The target was CoA pyrophosphatase, with the sequence: MQMREHIHRTLSNLEPRTLTQGFTRQAAVLIPVFEWKRGYHFLLTRRTDEVETHKGQISFPGGMQEEGEDLVRTALRETYEEVGIAEDRVEILGRFHDYVSITECRVTPFAAFLHAPFSLRPQEREVAEILRVPFETFLDPERLRTGRMTWAQRSVKVYYYSFGAHEIWGLTARIIKEFIDTLKLRSPQPGTP

The starting binder was: SRYEELAERLNALIREYHRILREGTEEEKRRYLRFLEAQTRRIAAELGPPPGHADLVLMAIYAGLKPNVKIEKNAVVITANGQTLKATLDPQ

This is the structural model for those sequences.
Amino acid sequence: MQMREHIHRTLSNLEPRTLTQGFTRQAAVLIPVFEWKRGYHFLLTRRTDEVETHKGQISFPGGMQEEGEDLVRTALRETYEEVGIAEDRVEILGRFHDYVSITECRVTPFAAFLHAPFSLRPQEREVAEILRVPFETFLDPERLRTGRMTWAQRSVKVYYYSFGAHEIWGLTARIIKEFIDTLKLRSPQPGTP
Amino acid sequence: SRYEELAERLNALIREYHRILREGTEEEKRRYLRFLEAQTRRIAAELGPPPGHADLVLMAIYAGLKPNVKIEKNAVVITANGQTLKATLDPQ
Repeated sequence: MQMREHIHRTLSNLEPRTLTQGFTRQAAVLIPVFEWKRGYHFLLTRRTDEVETHKGQISFPGGMQEEGEDLVRTALRETYEEVGIAEDRVEILGRFHDYVSITECRVTPFAAFLHAPFSLRPQEREVAEILRVPFETFLDPERLRTGRMTWAQRSVKVYYYSFGAHEIWGLTARIIKEFIDTLKLRSPQPGTP
Repeated sequence: SRYEELAERLNALIREYHRILREGTEEEKRRYLRFLEAQTRRIAAELGPPPGHADLVLMAIYAGLKPNVKIEKNAVVITANGQTLKATLDPQ
């Protein structure tokens, strides 16, 4: 399993950015990676319009930490609740960088490999759609657009990735962009192995 | 311009939604919100990227705010409660 081993080694050598202050709430997500149709994919969700926050947005599975819970347990619990993947099919490969939202929520992603066979069952009140997004989506410069978001005298670079009728942006796109860059993945080119 | 026309359509829909919040039944509020969501996304699709501006407008609406939206070729400016968020798309 070359991608699984590559991610594991890369994150084992990473000194992840760890945030200890500047937030009031903590969340964890999985970066779920799996092989499907002869390629590697991320598992993402599109939120339903019935969820009070992040309606219709595409995000990694995950959620808010509960009292007394490790962040990795948060990521696994929320993933099971949202998409139905049994924890015994999930291999944690490593912790990635912390991120903080404008609302002062720290988000800690954990890279994970999903071992086939596994079942997917969207939690219908929260998840409108489960997306299997090829890694190649994020390697294709024609799918990437960039811009800026300015708010309260802050200015940040933002990334927009197109995938069919979907747009992946915001924190999800930032995590993916940095994750892909950290793995040093490259688009296939003529004459490139 | 087409951008100005679409922004005005969206702002008119938002104003009507806020009238319905004051005067409508719960069923009218739910029905109009679904219509507003659909129209906001349709307008964003007609404009092309960045489609994230539809999500930003809707987030403000779900927060109970009355956003005013200005749309330019590569920018969306959302003003609510005296605060402004601007999202831009770099030229290709």

All structures and outcomes here were computed, not measured in an assay.

## Design 1: Tyr62

The first variant had histidine in place of the binder's Tyr62, and its predicted binding was on par with the starting design, which remained the template. On helix 3, the tyrosine had only grazed the target's Glu52 and Lys55. Histidine settled against Lys55, to no evident benefit.

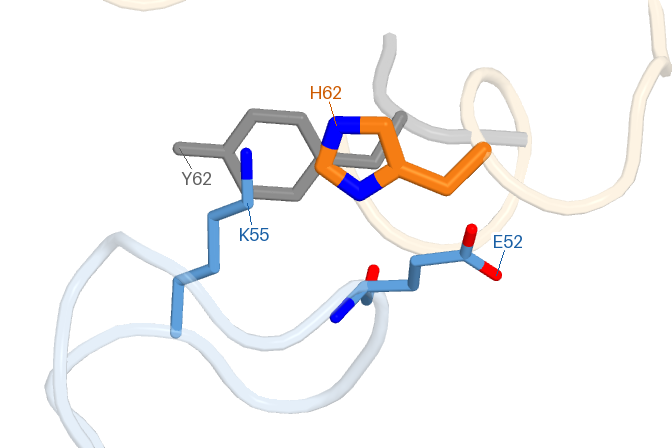
Histidine (orange) in place of Tyr62 (gray), with target Glu52 and Lys55 in blue. These views use one predicted model apiece and draw its polar contacts as dashes; the text goes by what most predictions agree on, which may be fewer bonds.

## Design 2: Lys86

With tyrosine in place of Lys86, predicted binding fell sharply. The lysine, on strand 3, had paired its backbone with the target's Thr150. Tyrosine could in principle do the same, but the variant could not be placed reliably on the target, leaving the cause unclear.

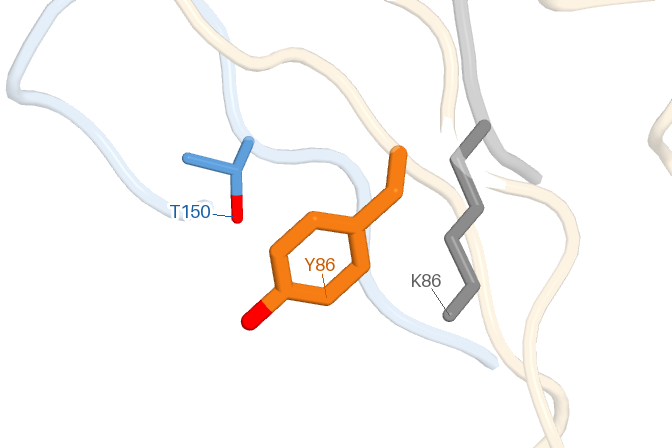
Tyrosine in place of Lys86, with target Thr150.

## Design 3: Thr88

The short version for serine in place of Thr88: no predicted change, and the template stood. Both residues paired with the backbone of the target's Arg148 and made a side-chain hydrogen bond to that same backbone. Binder Met59 also picked up target Ile102. Threonine's methyl group appeared dispensable.

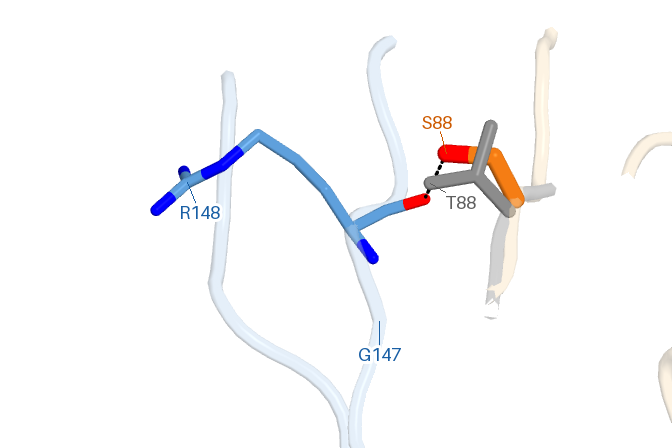
Serine in place of Thr88, with target Gly147 and Arg148.

## Design 4: Asp55

The variant with tryptophan in place of Asp55 was predicted to bind about as well as the template and was not kept. Either side chain rested on the target's Trp169, so the much larger ring apparently offered no net advantage.

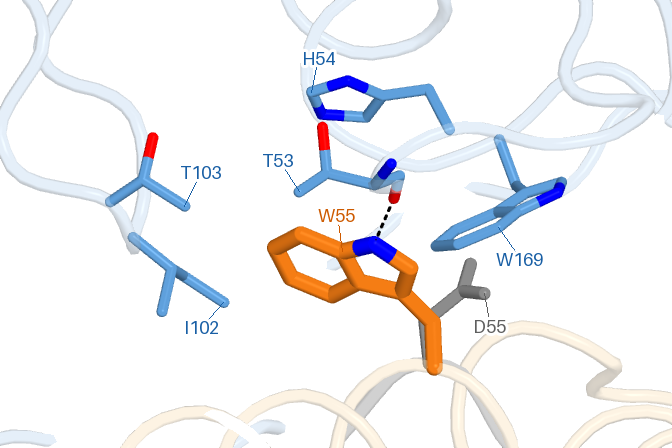
Tryptophan in place of Asp55, with the old binder laid onto the new pose and target Thr53, His54, Ile102, Thr103 and Trp169.

## Design 5: Leu56

With phenylalanine in place of Leu56, computed binding dropped steeply. The leucine, on helix 3, had just brushed the target's Trp169, and the variant had no dependable binding arrangement. There may have been too little room for a rigid ring.

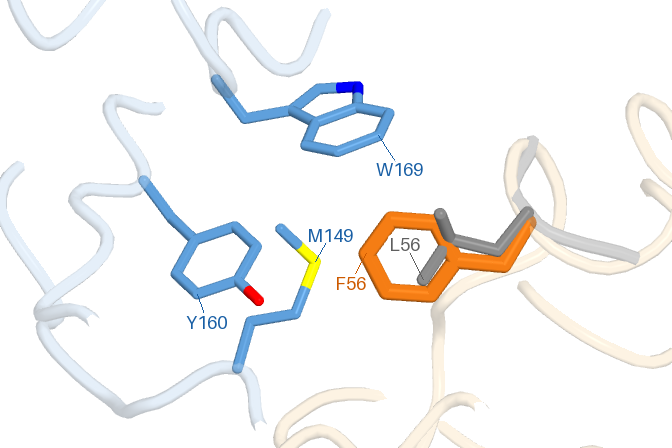
Phenylalanine in place of Leu56, laid onto the earlier pose, with target Met149, Tyr160 and Trp169.

## Design 6: His53

The verdict on methionine in place of His53: better predicted binding, and this became the template. Neither residue held a lasting contact with the target, but binder Pro51 now met target Tyr160, and binder Met59 met target Ile102. The benefit was presumably indirect, perhaps through the seating of helix 3.

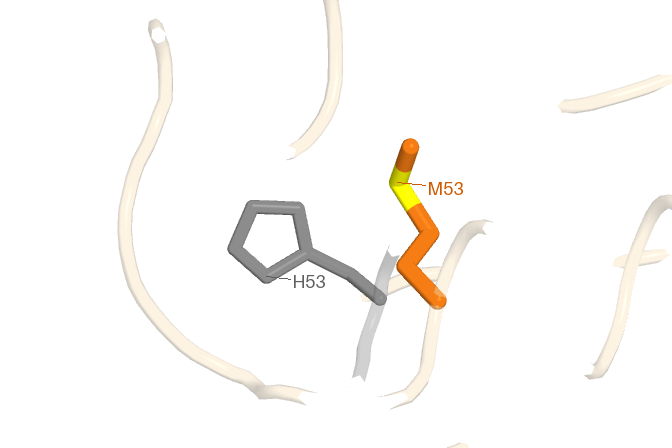
Methionine in place of His53, with no target residue near enough to draw.

## Design 7: Arg41 and Lys86

This design combined phenylalanine in place of Arg41 with serine in place of Lys86, and its predicted binding was far weaker than the template's. On helix 2, the arginine had skimmed target Lys55, whereas phenylalanine lay against target Thr53. Serine kept the backbone pairing with target Thr150 and added hydrogen bonds to it. However, binder Leu56 and Leu85 came away from target Trp169 and Met149, respectively. That lost hydrophobic packing may have outweighed the gains, though neither mutation could be blamed alone.

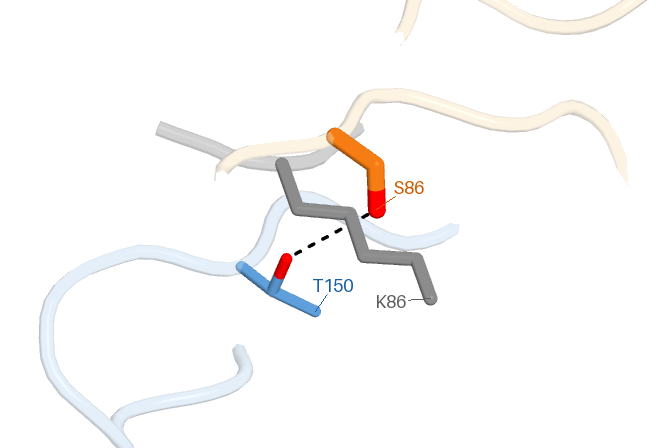
Serine in place of Lys86, with target Thr150.

## Design 8: Gln92

With histidine in place of Gln92, predicted binding stayed put, as did the template. This terminal residue leaned on the target's Arg145 either way, and a new contact between binder Met59 and target Thr103 made no apparent difference.

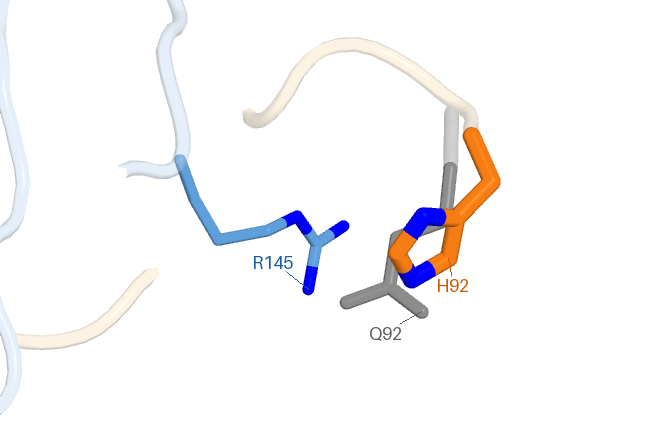
Histidine in place of Gln92, with target Arg145.

## Design 9: Asp90

In short, the design with glutamate in place of Asp90 was predicted to bind worse. It preserved the aspartate's packing and hydrogen bonds with the target's Thr146 and also reached Gly147. The contacts did not explain the loss, although a longer, more flexible side chain may cost more to hold in position.

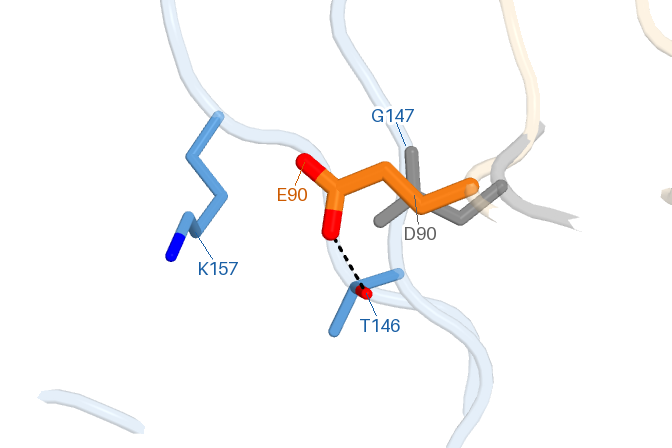
Glutamate in place of Asp90, with target Thr146, Gly147 and Lys157.

## Design 10: Pro49

The variant with leucine in place of Pro49 had stronger predicted binding than the template and replaced it, carrying Met53 along. Proline had made no persistent contact, and leucine scarcely reached the target's Arg145. Its neighbours changed more: the backbones of binder Gly48 and Gly52 gained hydrogen bonds to target Arg145 and Glu167, respectively. Binder Pro50 took over from Pro51 against target Tyr160, while binder Leu89 left Arg145. Removing proline's constraint probably let the loop settle more favorably.

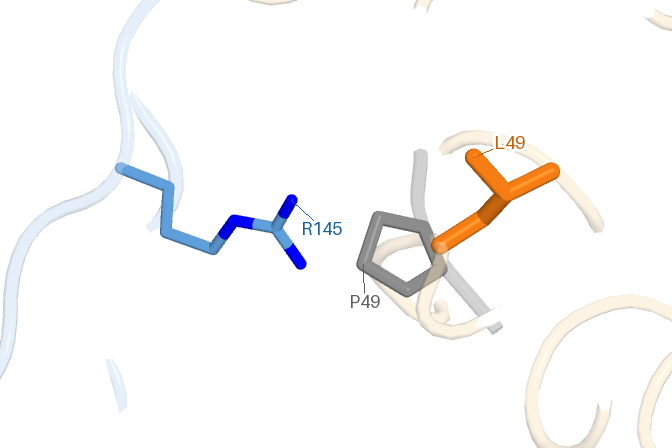
Leucine in place of Pro49, with target Arg145.

## Design 11: Thr88

With aspartate in place of Thr88, predicted binding went far down. No trustworthy complex emerged to inspect. Threonine and serine had each offered a hydroxyl to the backbone of target Arg148, and a carboxylate cannot donate a hydrogen bond. That, or aspartate's poor fit in strands, may have unsettled the pairing.

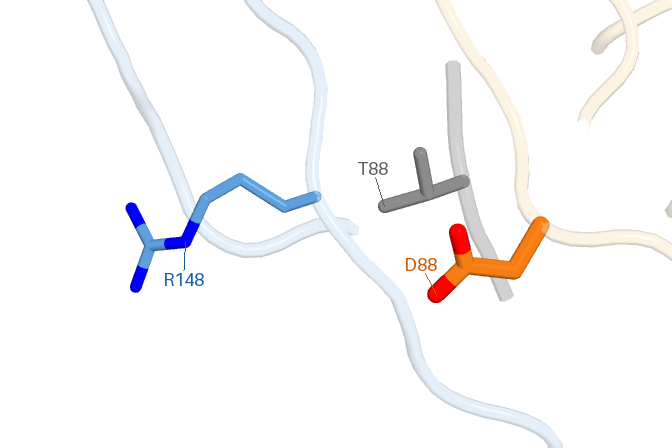
Aspartate in place of Thr88, laid onto the earlier pose, with target Arg148.

## Design 12: Gly52

The short version for proline in place of Gly52: worse predicted binding. Glycine's backbone hydrogen bond to target Glu167 gave way to packing against target Tyr160, Glu167 and Trp169, consistent with proline having no amide hydrogen. Binder Gly48, Pro50 and Pro51 also lost their respective contacts with target Arg145, Tyr160 and Glu167. New packing by binder Leu85 and Leu89 evidently did not compensate.

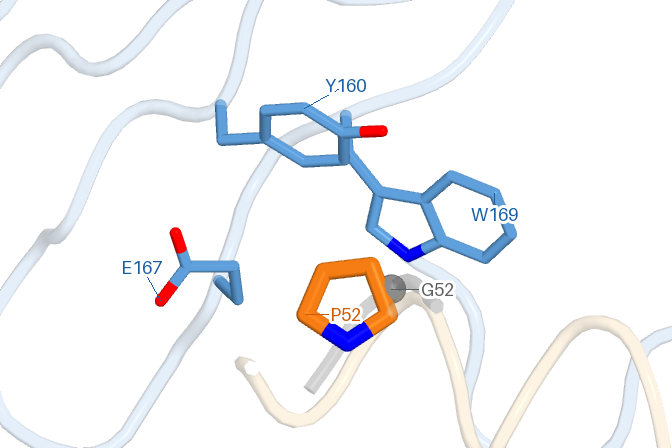
Proline in place of Gly52, with target Tyr160, Glu167 and Trp169.

## Design 13: Gly52 and Asp55

Here proline in place of Gly52 came with leucine in place of Asp55, and modelled binding was far weaker than the template's. Proline again traded its position's hydrogen bond for packing. Leucine still touched target Trp169 but lacked aspartate's hydrogen bond to it, and binder Leu56 and Met59 both left that ring. Since proline alone had cost less, leucine seemed to add damage, at least in this background.

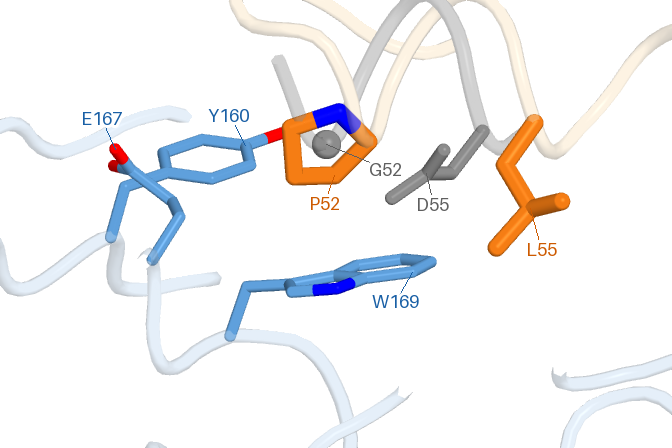
Proline in place of Gly52 and leucine in place of Asp55, with target Tyr160, Glu167 and Trp169.

## Design 14: Tyr62

With arginine in place of Tyr62, expected binding went down. In this template the tyrosine rested on target Thr53, and arginine contacted both Thr53 and His54. The contacts gave no clear reason, though a positive charge may have been unwelcome near the target's Lys55.

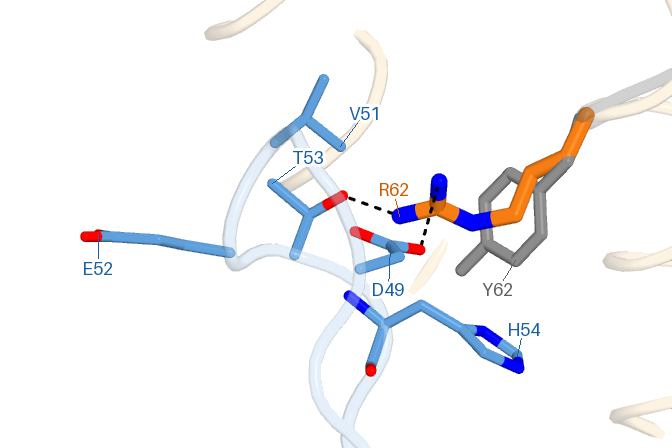
Arginine in place of Tyr62, with target Asp49, Val51, Glu52, Thr53 and His54.

## Design 15: Ala87

The verdict on glutamine in place of Ala87: predicted binding was weaker than the template's. Alanine had lightly touched the target's Arg148 and Met149, whereas glutamine reached its Val158 and Tyr160, hydrogen bonding to the latter. Binder Glu37 gained a salt bridge with target Lys55, but binder Asp55 lost its hydrogen bond to target Trp169. The extra bulk may have shifted the neighbouring interface.

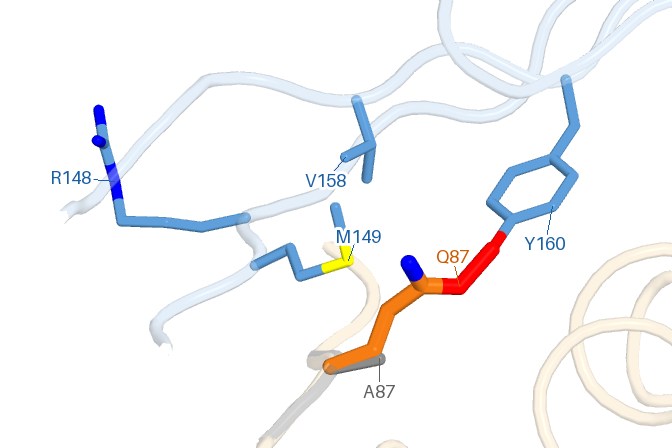
Glutamine in place of Ala87, with target Arg148, Met149, Val158 and Tyr160.

## Design 16: Gln39 and Pro51

This variant carried glutamate in place of Gln39 and glutamine in place of Pro51, and its predicted binding was stronger, making it the template. Position 39, on helix 2, had no stable target contact before or after. At position 51, packing against target Glu167 became a backbone hydrogen bond. Freeing an amide to face that carboxylate was a plausible explanation, but the mutations were never tested separately.

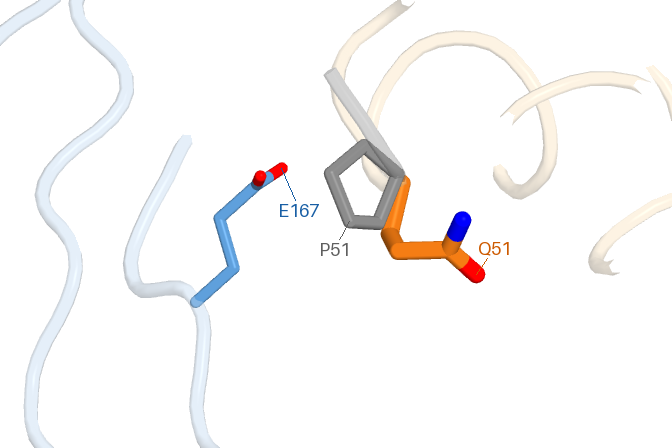
Glutamine in place of Pro51, with target Glu167.

## Design 17: Gly52

With leucine in place of Gly52, predicted binding fell a long way. Leucine lay against target Tyr160 and Trp169, but the backbone hydrogen bond to target Glu167 disappeared. Binder Gly48 and Pro50 lost target Arg145, and binder Leu89 lost Tyr160, although binder Gln51 and Gln92 gained packing. Unlike proline, leucine has an amide hydrogen, which suggested that bulk itself was a problem here.

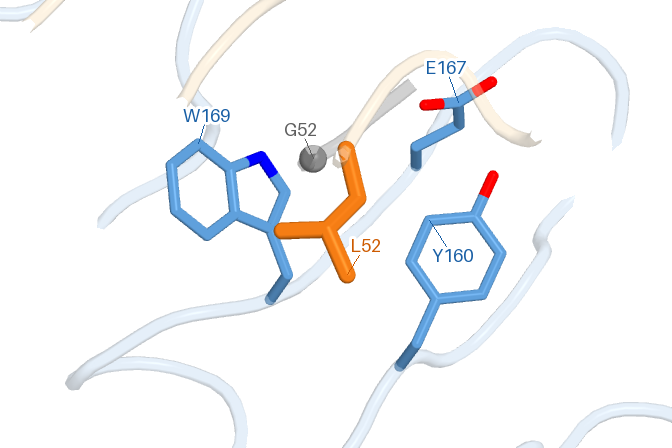
Leucine in place of Gly52, with target Tyr160, Glu167 and Trp169.

## What the predictions favored

Design 16 was the best overall, with far stronger predicted binding than the start. It carried glutamate in place of Gln39, leucine in place of Pro49, glutamine in place of Pro51 and methionine in place of His53.

Its sequence was: SRYEELAERLNALIREYHRILREGTEEEKRRYLRFLEAETRRIAAELGLPQGMADLVLMAIYAGLKPNVKIEKNAVVITANGQTLKATLDPQ

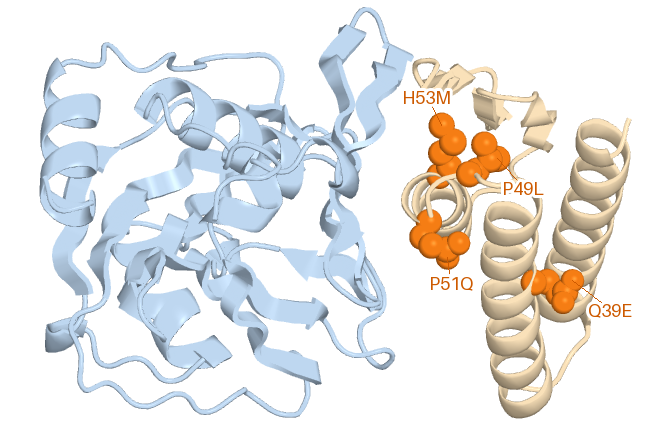
The final complex, with the target pale blue, the binder pale orange and side chains that differ from the start as orange spheres.

In this confidently modelled interface, binder Lys86, Thr88 and Asp90 paired their backbones with target Thr150, Arg148 and Thr146. Along that stretch the predictions favored keeping lysine at 86, a small residue at 87, a hydroxyl at 88 and the shorter acid at 90.

They also favored aliphatic side chains over the target's hydrophobic surface: binder Leu56 and Met59 on target Trp169, Leu85 on target Ile102, Met149 and Trp151, and Leu89 on target Tyr160. Binder Asp55 added a hydrogen bond to Trp169, and binder Glu37 a salt bridge to target Lys55. Around the start of helix 3, the preference was for an accessible backbone, with binder Gly48 bonding to target Arg145, and Gln51 and Gly52 to target Glu167. Leucine at 49 and methionine at 53 seemed to help indirectly.

The changes to avoid, by these predictions, were bulk at binder position 52, phenylalanine at 56, arginine at 62, tyrosine at 86 and aspartate at 88. Extra side-chain contacts were a poor trade when they cost backbone hydrogen bonds or the hold on the target's Trp169.